# A minibinder for a Dabb family protein from Bacteroidota

Target sequence: MSFRSLKKSTVLEGPFVHMVFFWLKEPENDSSRKKFVTELKFIDKISAINRKHIGNPADTDRTVVDSTYTYSLVLSFNSRKKYDIYADHPLHLTFIENASDLWEKVQVYDSTILNS

Starting binder sequence: DSEEEFRKLIFGISEAWDNEDIEEAVKLAVEAIEYFSKKFPEDPKILKRRLRLFKRIYKALKKRAGKESEKELKRFKKAIKKFEKELKRRKKQ

Predicted starting complex, target first:
């Protein structure tokens, strides 16, 4: 009985995870928010991405939670090579150049899966 | 429509990039920037953003390109200089 045939996986697929948090200059401005989301759609066609989660701060009320960002982008990749293809991808670069005037700060965390 | 054509050209470069066909990606990038050098964007903010984008694409392609793309990369850099010259021309106005 194989693990994959009978059990729902709890592992986030992709051993390389790229996590990006954006602080918009005007987070209350609906036009700025709409433009950010529209421009972020450029990355939808980047086949190197394995899994994608785009979000905003969750409504959780714990002192350890940093809810000061406007948008989060979490991407997983099946290898460092796939991430490198994404990092300089023309569509990713297009998103940056079209949208970078909208944010004042970006924080990035890159991680590799523990255990290999 | 200049914006629609821009998107088509960027998606074409992206397809070659996805296929790891860097020689083709360089050719398509040169075609894109030279196309826009014939009729620069009227909005100087758009001109500046497209110049920055093409500079980033040039850098990305140069990192992965082999010797077979050397001539096309020189054409690319020449076209970037045309954009820089046009931006400088508009700043004097």

All structures and effects on binding described here are computed estimates, and none has been tested by experiment.

## Around the target's Asp88 and Pro90

Trial 1 changed the binder's tryptophan 17 to histidine and arginine 49 to histidine, and the modelled interaction became much weaker. In helix 1, Trp17 had rested against target Asp88, His89 and Pro90 and hydrogen-bonded to the backbone of Ile85. The smaller, more polar His17 stayed on this patch but lost that bond and the Asp88 contact. In helix 3, His49 removed a positive charge near target Lys35 but only grazed Glu97. Poorer coverage by residue 17 may have mattered, though the two mutations were not separated.

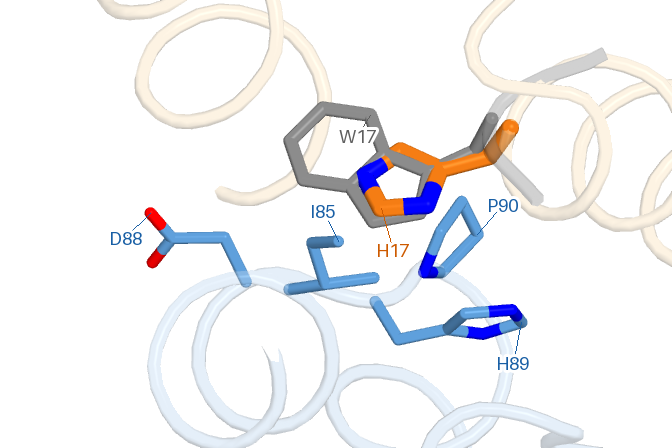
Tryptophan 17 to histidine beside target Ile85, Asp88, His89 and Pro90, with the old side chain gray, the new one orange and target residues blue. In every panel, a dashed line is a polar contact in that particular model; the description keeps to bonds found in a majority of the models.

Trial 2 mutated alanine 60 to arginine in helix 3 and was predicted to bind far worse than the running best, still the starting design. Ala60 had sat against target Asp88. Arginine added a salt bridge to it and reached target Leu93, while binder Arg56 stopped packing against target Glu97. The long side chain may have crowded a site suited to a small one, outweighing the favorable charge pair.

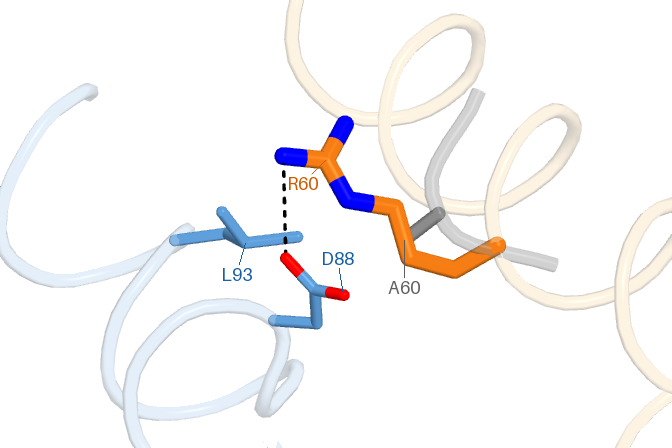
Alanine 60 to arginine, with target Asp88 and Leu93.

In trial 3, isoleucine 10 to serine in helix 1 was predicted to destabilize the complex greatly. Ile10 had only brushed target Pro90, Leu91 and Thr94, and serine kept just a faint contact with Thr94. Elsewhere, binder Arg7 paired with target Glu39, but binder Arg56 lost its packing on target Leu93 and Glu97. Such light direct contacts hardly explained the loss; perhaps nonpolar bulk at position 10 supported the surrounding side chains.

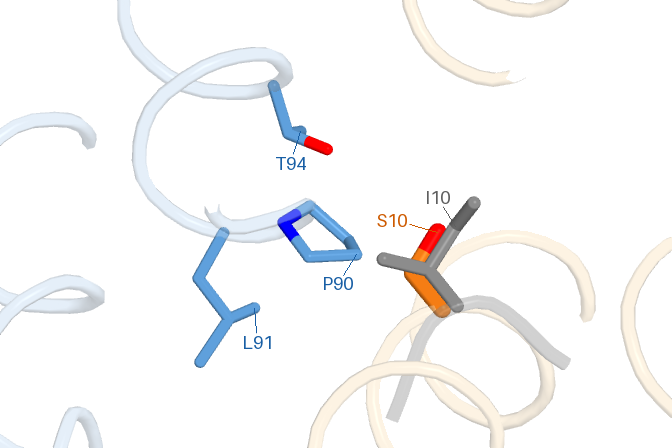
Isoleucine 10 to serine, near target Pro90, Leu91 and Thr94.

## Helix 3 against the target's Leu93 and Glu97

Trial 4, leucine 53 to tyrosine, weakened the modelled interaction. Leu53 had lain against target Leu93, Thr94 and Glu97. Tyrosine kept those contacts and added hydrogen bonds to Thr94 and the Pro90 backbone, although binder Arg56 again lost its packing on Glu97. Hydrogen bonds at an interface must repay the cost of displacing water, and these may not have compensated for a poorer fit of the ring.

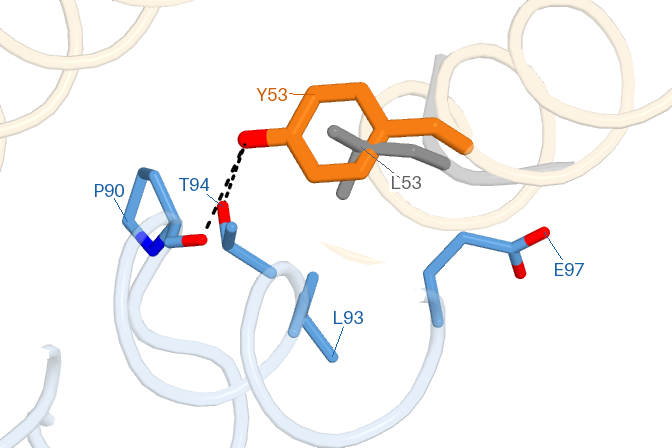
Leucine 53 to tyrosine, with target Pro90, Leu93, Thr94 and Glu97.

Trial 5 combined arginine 52 to serine with arginine 56 to lysine and left predicted binding about the same. Ser52 hydrogen-bonded to target Glu97, where arginine had packed. Lys56 gave up packing against Glu97 but preserved the salt bridge to it and the contact with target Leu93. Lysine, like arginine, offers a charge on a nonpolar stem, which probably made it a fair substitute. The starting design remained the running best.

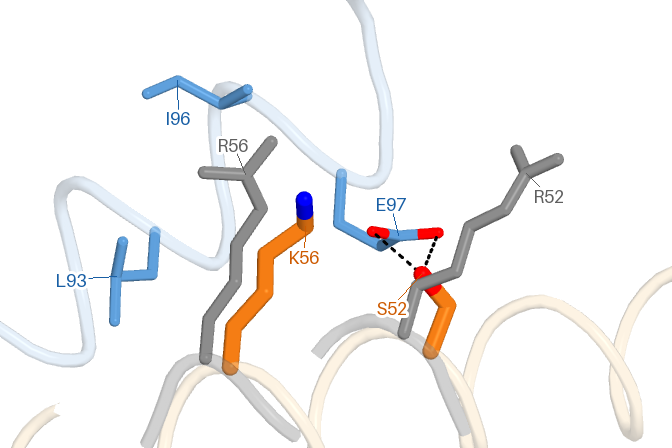
Arginine 56 to lysine and arginine 52 to serine, with target Leu93, Ile96 and Glu97.

## Helix 1 and the target's Ser47, His89 and Pro90

Trial 6 changed phenylalanine 11 to tyrosine and aspartate 18 to asparagine, and the modelled interaction grew stronger. Tyr11 packed on target Phe42 and Leu91, as phenylalanine had. Asp18 had hydrogen-bonded to target His89; Asn18 kept that bond and added others to the Ser47 side chain and the backbone of Lys45 and Ser47. An amide can both donate and accept hydrogen bonds, which plausibly suited this loop. Binder Arg64 also engaged target Asp84 and Asp88. Neither mutation could be credited alone, and both entered the running best.

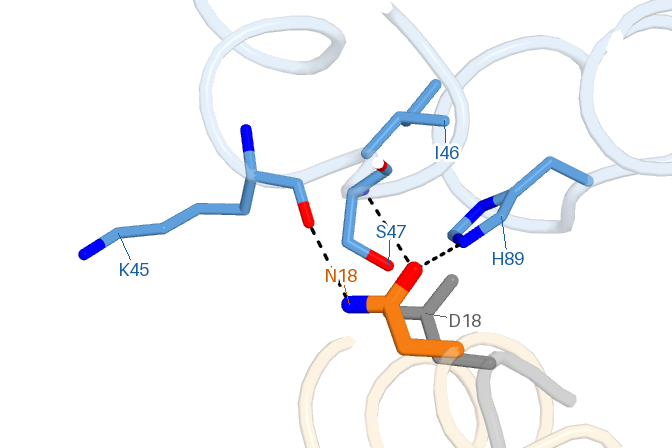
Aspartate 18 to asparagine, with target Lys45, Ile46, Ser47 and His89.

With isoleucine 13 to asparagine and arginine 56 to methionine, trial 7 scored far below the running best in the predictions. Ile13 had packed on target Pro90, which asparagine scarcely reached. Met56 still met target Leu93 but, being uncharged, lost the salt bridge to Glu97. Binder Trp17 and Arg64 also lost hydrogen bonds to the target backbone. Either the missing nonpolar contact or the missing charge could have been responsible.

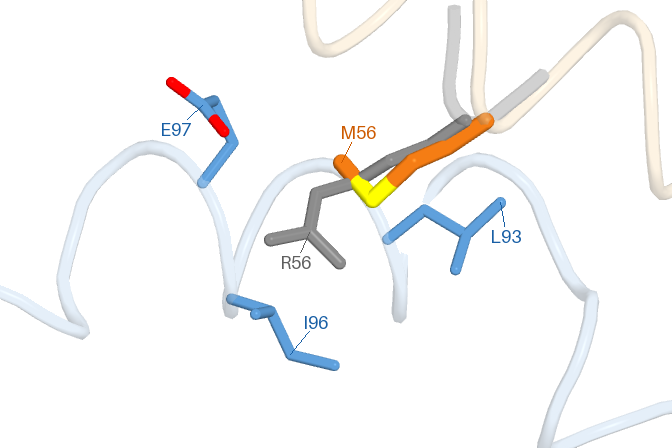
Arginine 56 to methionine, with target Leu93, Ile96 and Glu97.

Trial 8 mutated serine 14 to valine and was predicted to bind much worse. Ser14 had packed against target Leu91, and valine touched His89 as well. The added contact gave no obvious reason for a loss, but a branched side chain may have been too bulky where helix 1 passed close to the target.

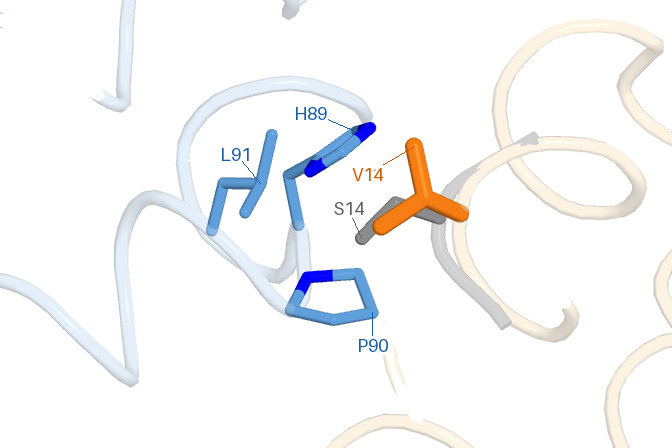
Serine 14 to valine, with target His89, Pro90 and Leu91.

## The edges of the interface

In trial 9, arginine 49 to glutamine made little difference to the modelled interaction and was not kept. Arg49 had packed on target Glu97 and Asn98 while lying near the like-charged Lys35. Glutamine removed that repulsion but made only glancing contacts, so the two effects may have cancelled. This hinted that losing Arg49 had not been the main problem in trial 1, although histidine need not behave like glutamine.

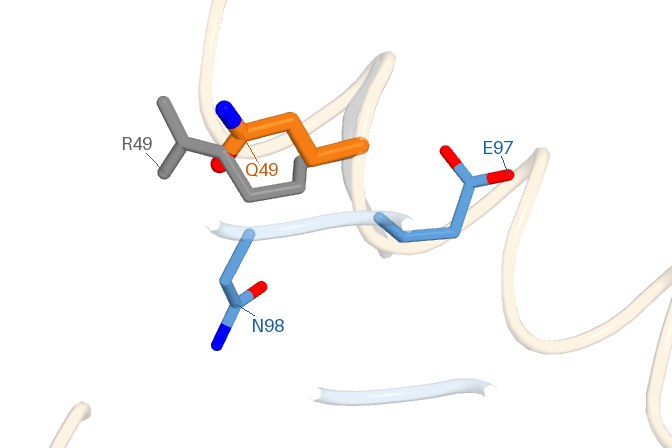
Arginine 49 to glutamine, near target Glu97 and Asn98.

Trial 10 paired tyrosine 11 to leucine with glutamate 20 to glycine, and its predicted binding was about level with the running best. Leu11 held on to target Leu91 and exchanged Phe42 for Lys45. In the loop after helix 1, Gly20 lost glutamate's salt bridge to target Lys81 and its packing on Ile85. Binder Arg64 released target Asp84 and Asp88, while binder Arg7 paired with target Glu39. These outer charge pairs seemed interchangeable, and neither mutation was carried forward.

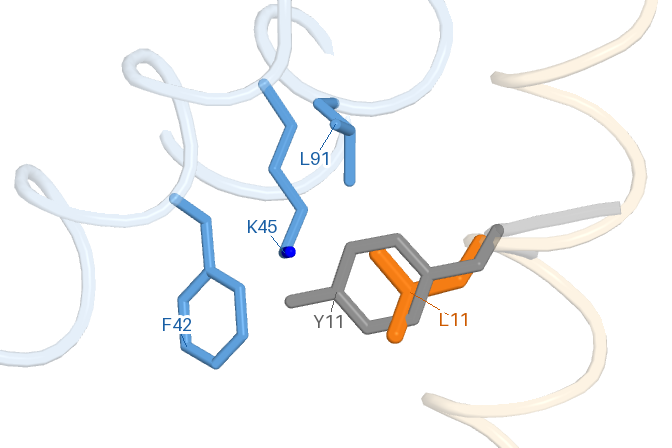
Tyrosine 11 to leucine, with target Phe42, Lys45 and Leu91.

Arginine 64 to tyrosine, in helix 3, left the predicted stability of the complex essentially unchanged in trial 11. Arginine had formed a salt bridge with target Asp88 and a hydrogen bond to the Asp84 backbone. Tyrosine instead packed against Asp88 and hydrogen-bonded to it, apparently an adequate replacement for the charge. The running best kept Arg64.

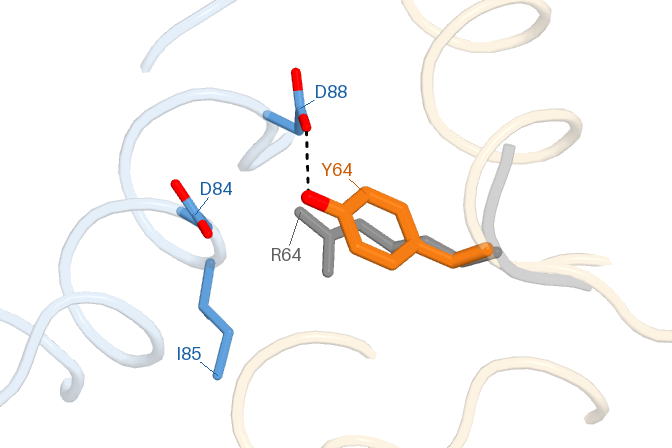
Arginine 64 to tyrosine, with target Asp84, Ile85 and Asp88.

## Helix 1 across the target's His89 and Leu91

Trial 12 changed isoleucine 10 to methionine and tryptophan 17 to phenylalanine, which together were predicted to stabilize the complex. Met10 remained only lightly in touch with target Leu91 and Thr94. Phe17 lost tryptophan's hydrogen bond but packed across target Ile85, Asp88, His89 and Pro90. Since histidine had also lacked that bond, nonpolar coverage seemed the more important property here. Elsewhere, binder Phe6 met target Thr94, and binder Arg7 and Arg49 paired with target Glu39 and Asp101, respectively. Both mutations joined the running best, their separate shares unknown.

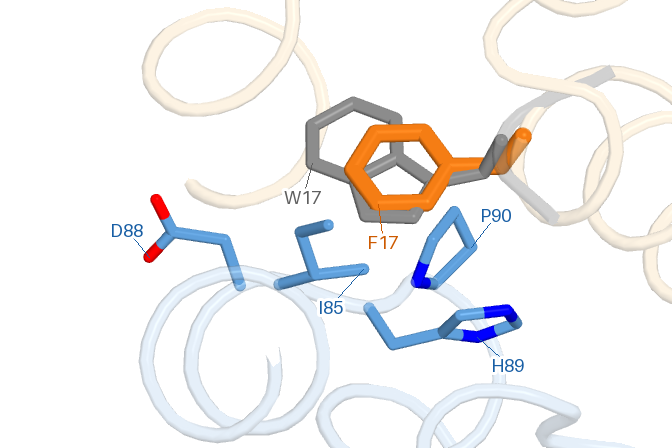
Tryptophan 17 to phenylalanine, with target Ile85, Asp88, His89 and Pro90.

Trial 13, serine 14 to glycine, strengthened the modelled interaction and became the running best. Serine's packing on target Leu91 gave way to faint contacts with His89 and Leu91, and binder Arg64 lost its hydrogen bond to target Asp84. The contacts alone did not explain the gain. Taken with valine in trial 8, however, it suggested that less bulk let the helix sit more comfortably against the target, despite glycine's usual cost to helix stability.

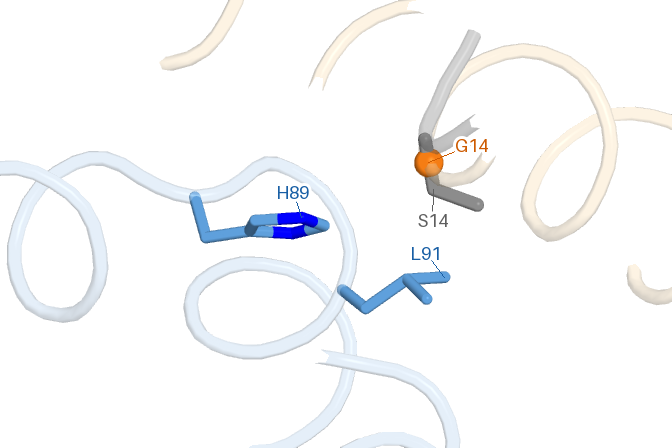
Serine 14 to glycine, beside target His89 and Leu91.

## Where both helices meet the target

Trial 14 introduced leucine 53 to arginine and isoleucine 57 to valine, and the design was predicted to bind far worse. Arg53 still packed on target Thr94 and Glu97 but lost Leu93, and it formed no salt bridge with the nearby glutamate. The shorter Val57 only skimmed target Pro90, on which isoleucine had packed. Both mutations thinned the nonpolar contact of helix 3, a likely cause of the loss.

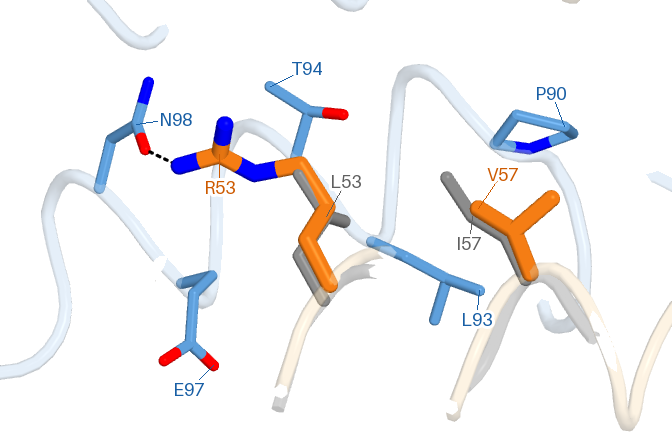
Leucine 53 to arginine and isoleucine 57 to valine, with target Pro90, Leu93, Thr94, Glu97 and Asn98.

In trial 15, asparagine 18 to histidine together with arginine 49 to tryptophan made the modelled interaction much weaker. His18 packed on target Ser47, Ala48 and Lys82 but retained none of asparagine's hydrogen bonds. Trp49 traded the salt bridge with target Asp101 for packing on Thr94 and Glu97. The whole binder shifted, with its Tyr11 leaving target Phe42 and its Glu15 bonding to target Ser47. Either ring could have driven the rearrangement.

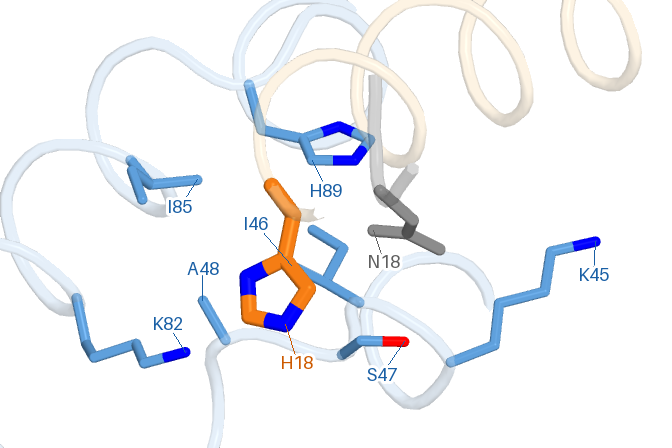
Asparagine 18 to histidine, with target Lys45, Ser47, Ala48, Lys82 and His89 among the residues drawn.

Trial 16, tyrosine 11 to phenylalanine with leucine 53 to tryptophan, scored below the running best in predicted binding. Phe11 kept the contacts with target Phe42, Lys45 and Leu91 and added Lys41. Trp53 retained leucine's partners and hydrogen-bonded to target Thr94, but binder Arg56 lost both its packing and its salt bridge with target Glu97. The resemblance to trial 4 suggested that a large ring at 53 disturbed its neighbor, though Phe11 may have contributed.

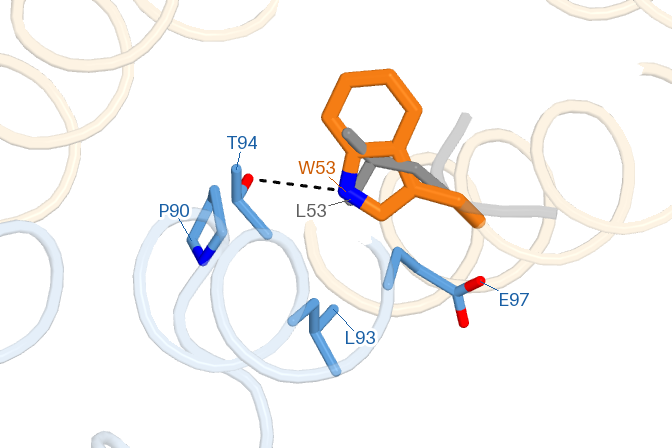
Leucine 53 to tryptophan, with target Pro90, Leu93, Thr94 and Glu97.

Asparagine 18 to aspartate and leucine 53 to isoleucine, made together in trial 17, were predicted to destabilize the complex. Asp18 still bonded to target Ser47 and His89 but lost the Lys45 backbone, as might be expected of a carboxylate that cannot donate a hydrogen bond to a carbonyl. Ile53, branched closer to the main chain than leucine, no longer packed on target Leu93. Binder Arg49 also lost its pairing with target Asp101. Either mutation may have been costly.

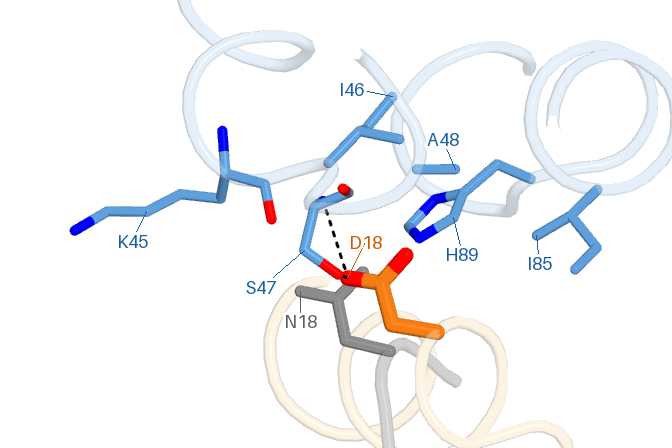
Asparagine 18 to aspartate, with target Lys45, Ile46, Ser47, Ala48, Ile85 and His89.

## Beside the target's Phe42

Trial 18 changed tyrosine 11 to histidine and lysine 63 to tyrosine, with no appreciable effect on predicted binding. His11 packed only on target Phe42, giving up Lys45 and Leu91. In helix 3, Tyr63 lost lysine's salt bridge to target Asp88 and hardly touched that residue. Both positions appeared tolerant, and neither mutation was retained.

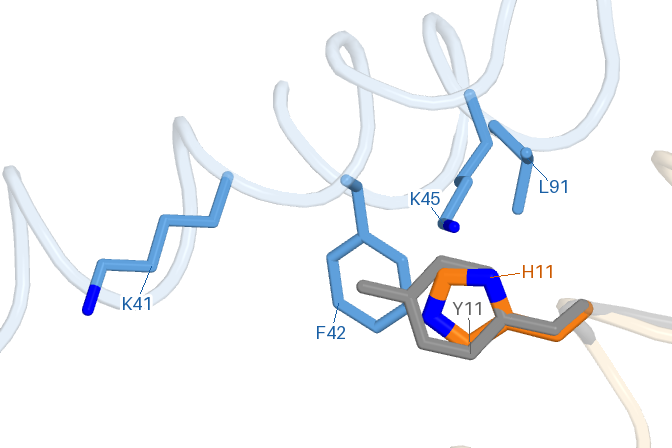
Tyrosine 11 to histidine, with target Lys41, Phe42, Lys45 and Leu91.

Trial 19 made tyrosine 11 to histidine alone, and the modelled interaction was about as strong as that of the running best, which kept Tyr11. Here histidine preserved tyrosine's packing on target Phe42, Lys45 and Leu91, so a smaller ring apparently sufficed. The similar outcome with and without the mutation at 63 also suggested that the Lys63 salt bridge contributed little.

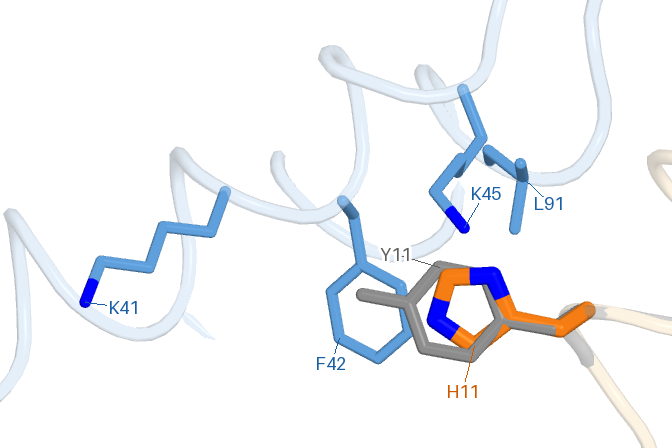
Tyrosine 11 to histidine as a single mutation, with target Lys41, Phe42, Lys45 and Leu91.

## What this target wants from a binder

The best design overall came from trial 13 and was predicted to bind far better than the start, with a confidently modelled interface. It carried isoleucine 10 to methionine, phenylalanine 11 to tyrosine, serine 14 to glycine, tryptophan 17 to phenylalanine and aspartate 18 to asparagine, all in helix 1.

Final binder sequence: DSEEEFRKLMYGIGEAFNNEDIEEAVKLAVEAIEYFSKKFPEDPKILKRRLRLFKRIYKALKKRAGKESEKELKRFKKAIKKFEKELKRRKKQ

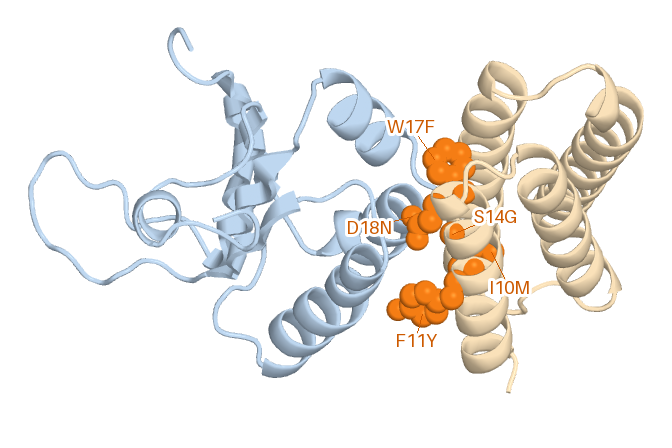
The whole final complex, with the target pale blue, the binder pale orange and the side chains that differ from the start as orange spheres.

On binder helix 1, the predictions favored a nonpolar ring at 17 over the target's Ile85 to Pro90 stretch, minimal bulk at 14 beside target His89 and Leu91, and a sizeable nonpolar side chain at 10. At 18 they favored an amide able to bond to target Lys45, Ser47 and His89. The evidence for 17 and 18 came only from paired mutations.

On helix 3, they favored leucine at 53 against target Leu93, Thr94 and Glu97, and a small residue at 60 facing target Asp88. Less directly, they supported a positive side chain at 56 for target Glu97, and isoleucines at binder positions 13 and 57 against target Pro90. Binder positions 11, 20, 52, 63 and 64 accepted the substitutions made in the neutral trials, as did 49 with glutamine.

The predictions argued against bulk at 14 or 60, large rings at 53, and small polar replacements for the nonpolar residues around target Pro90, even when a mutation brought a new hydrogen bond or salt bridge.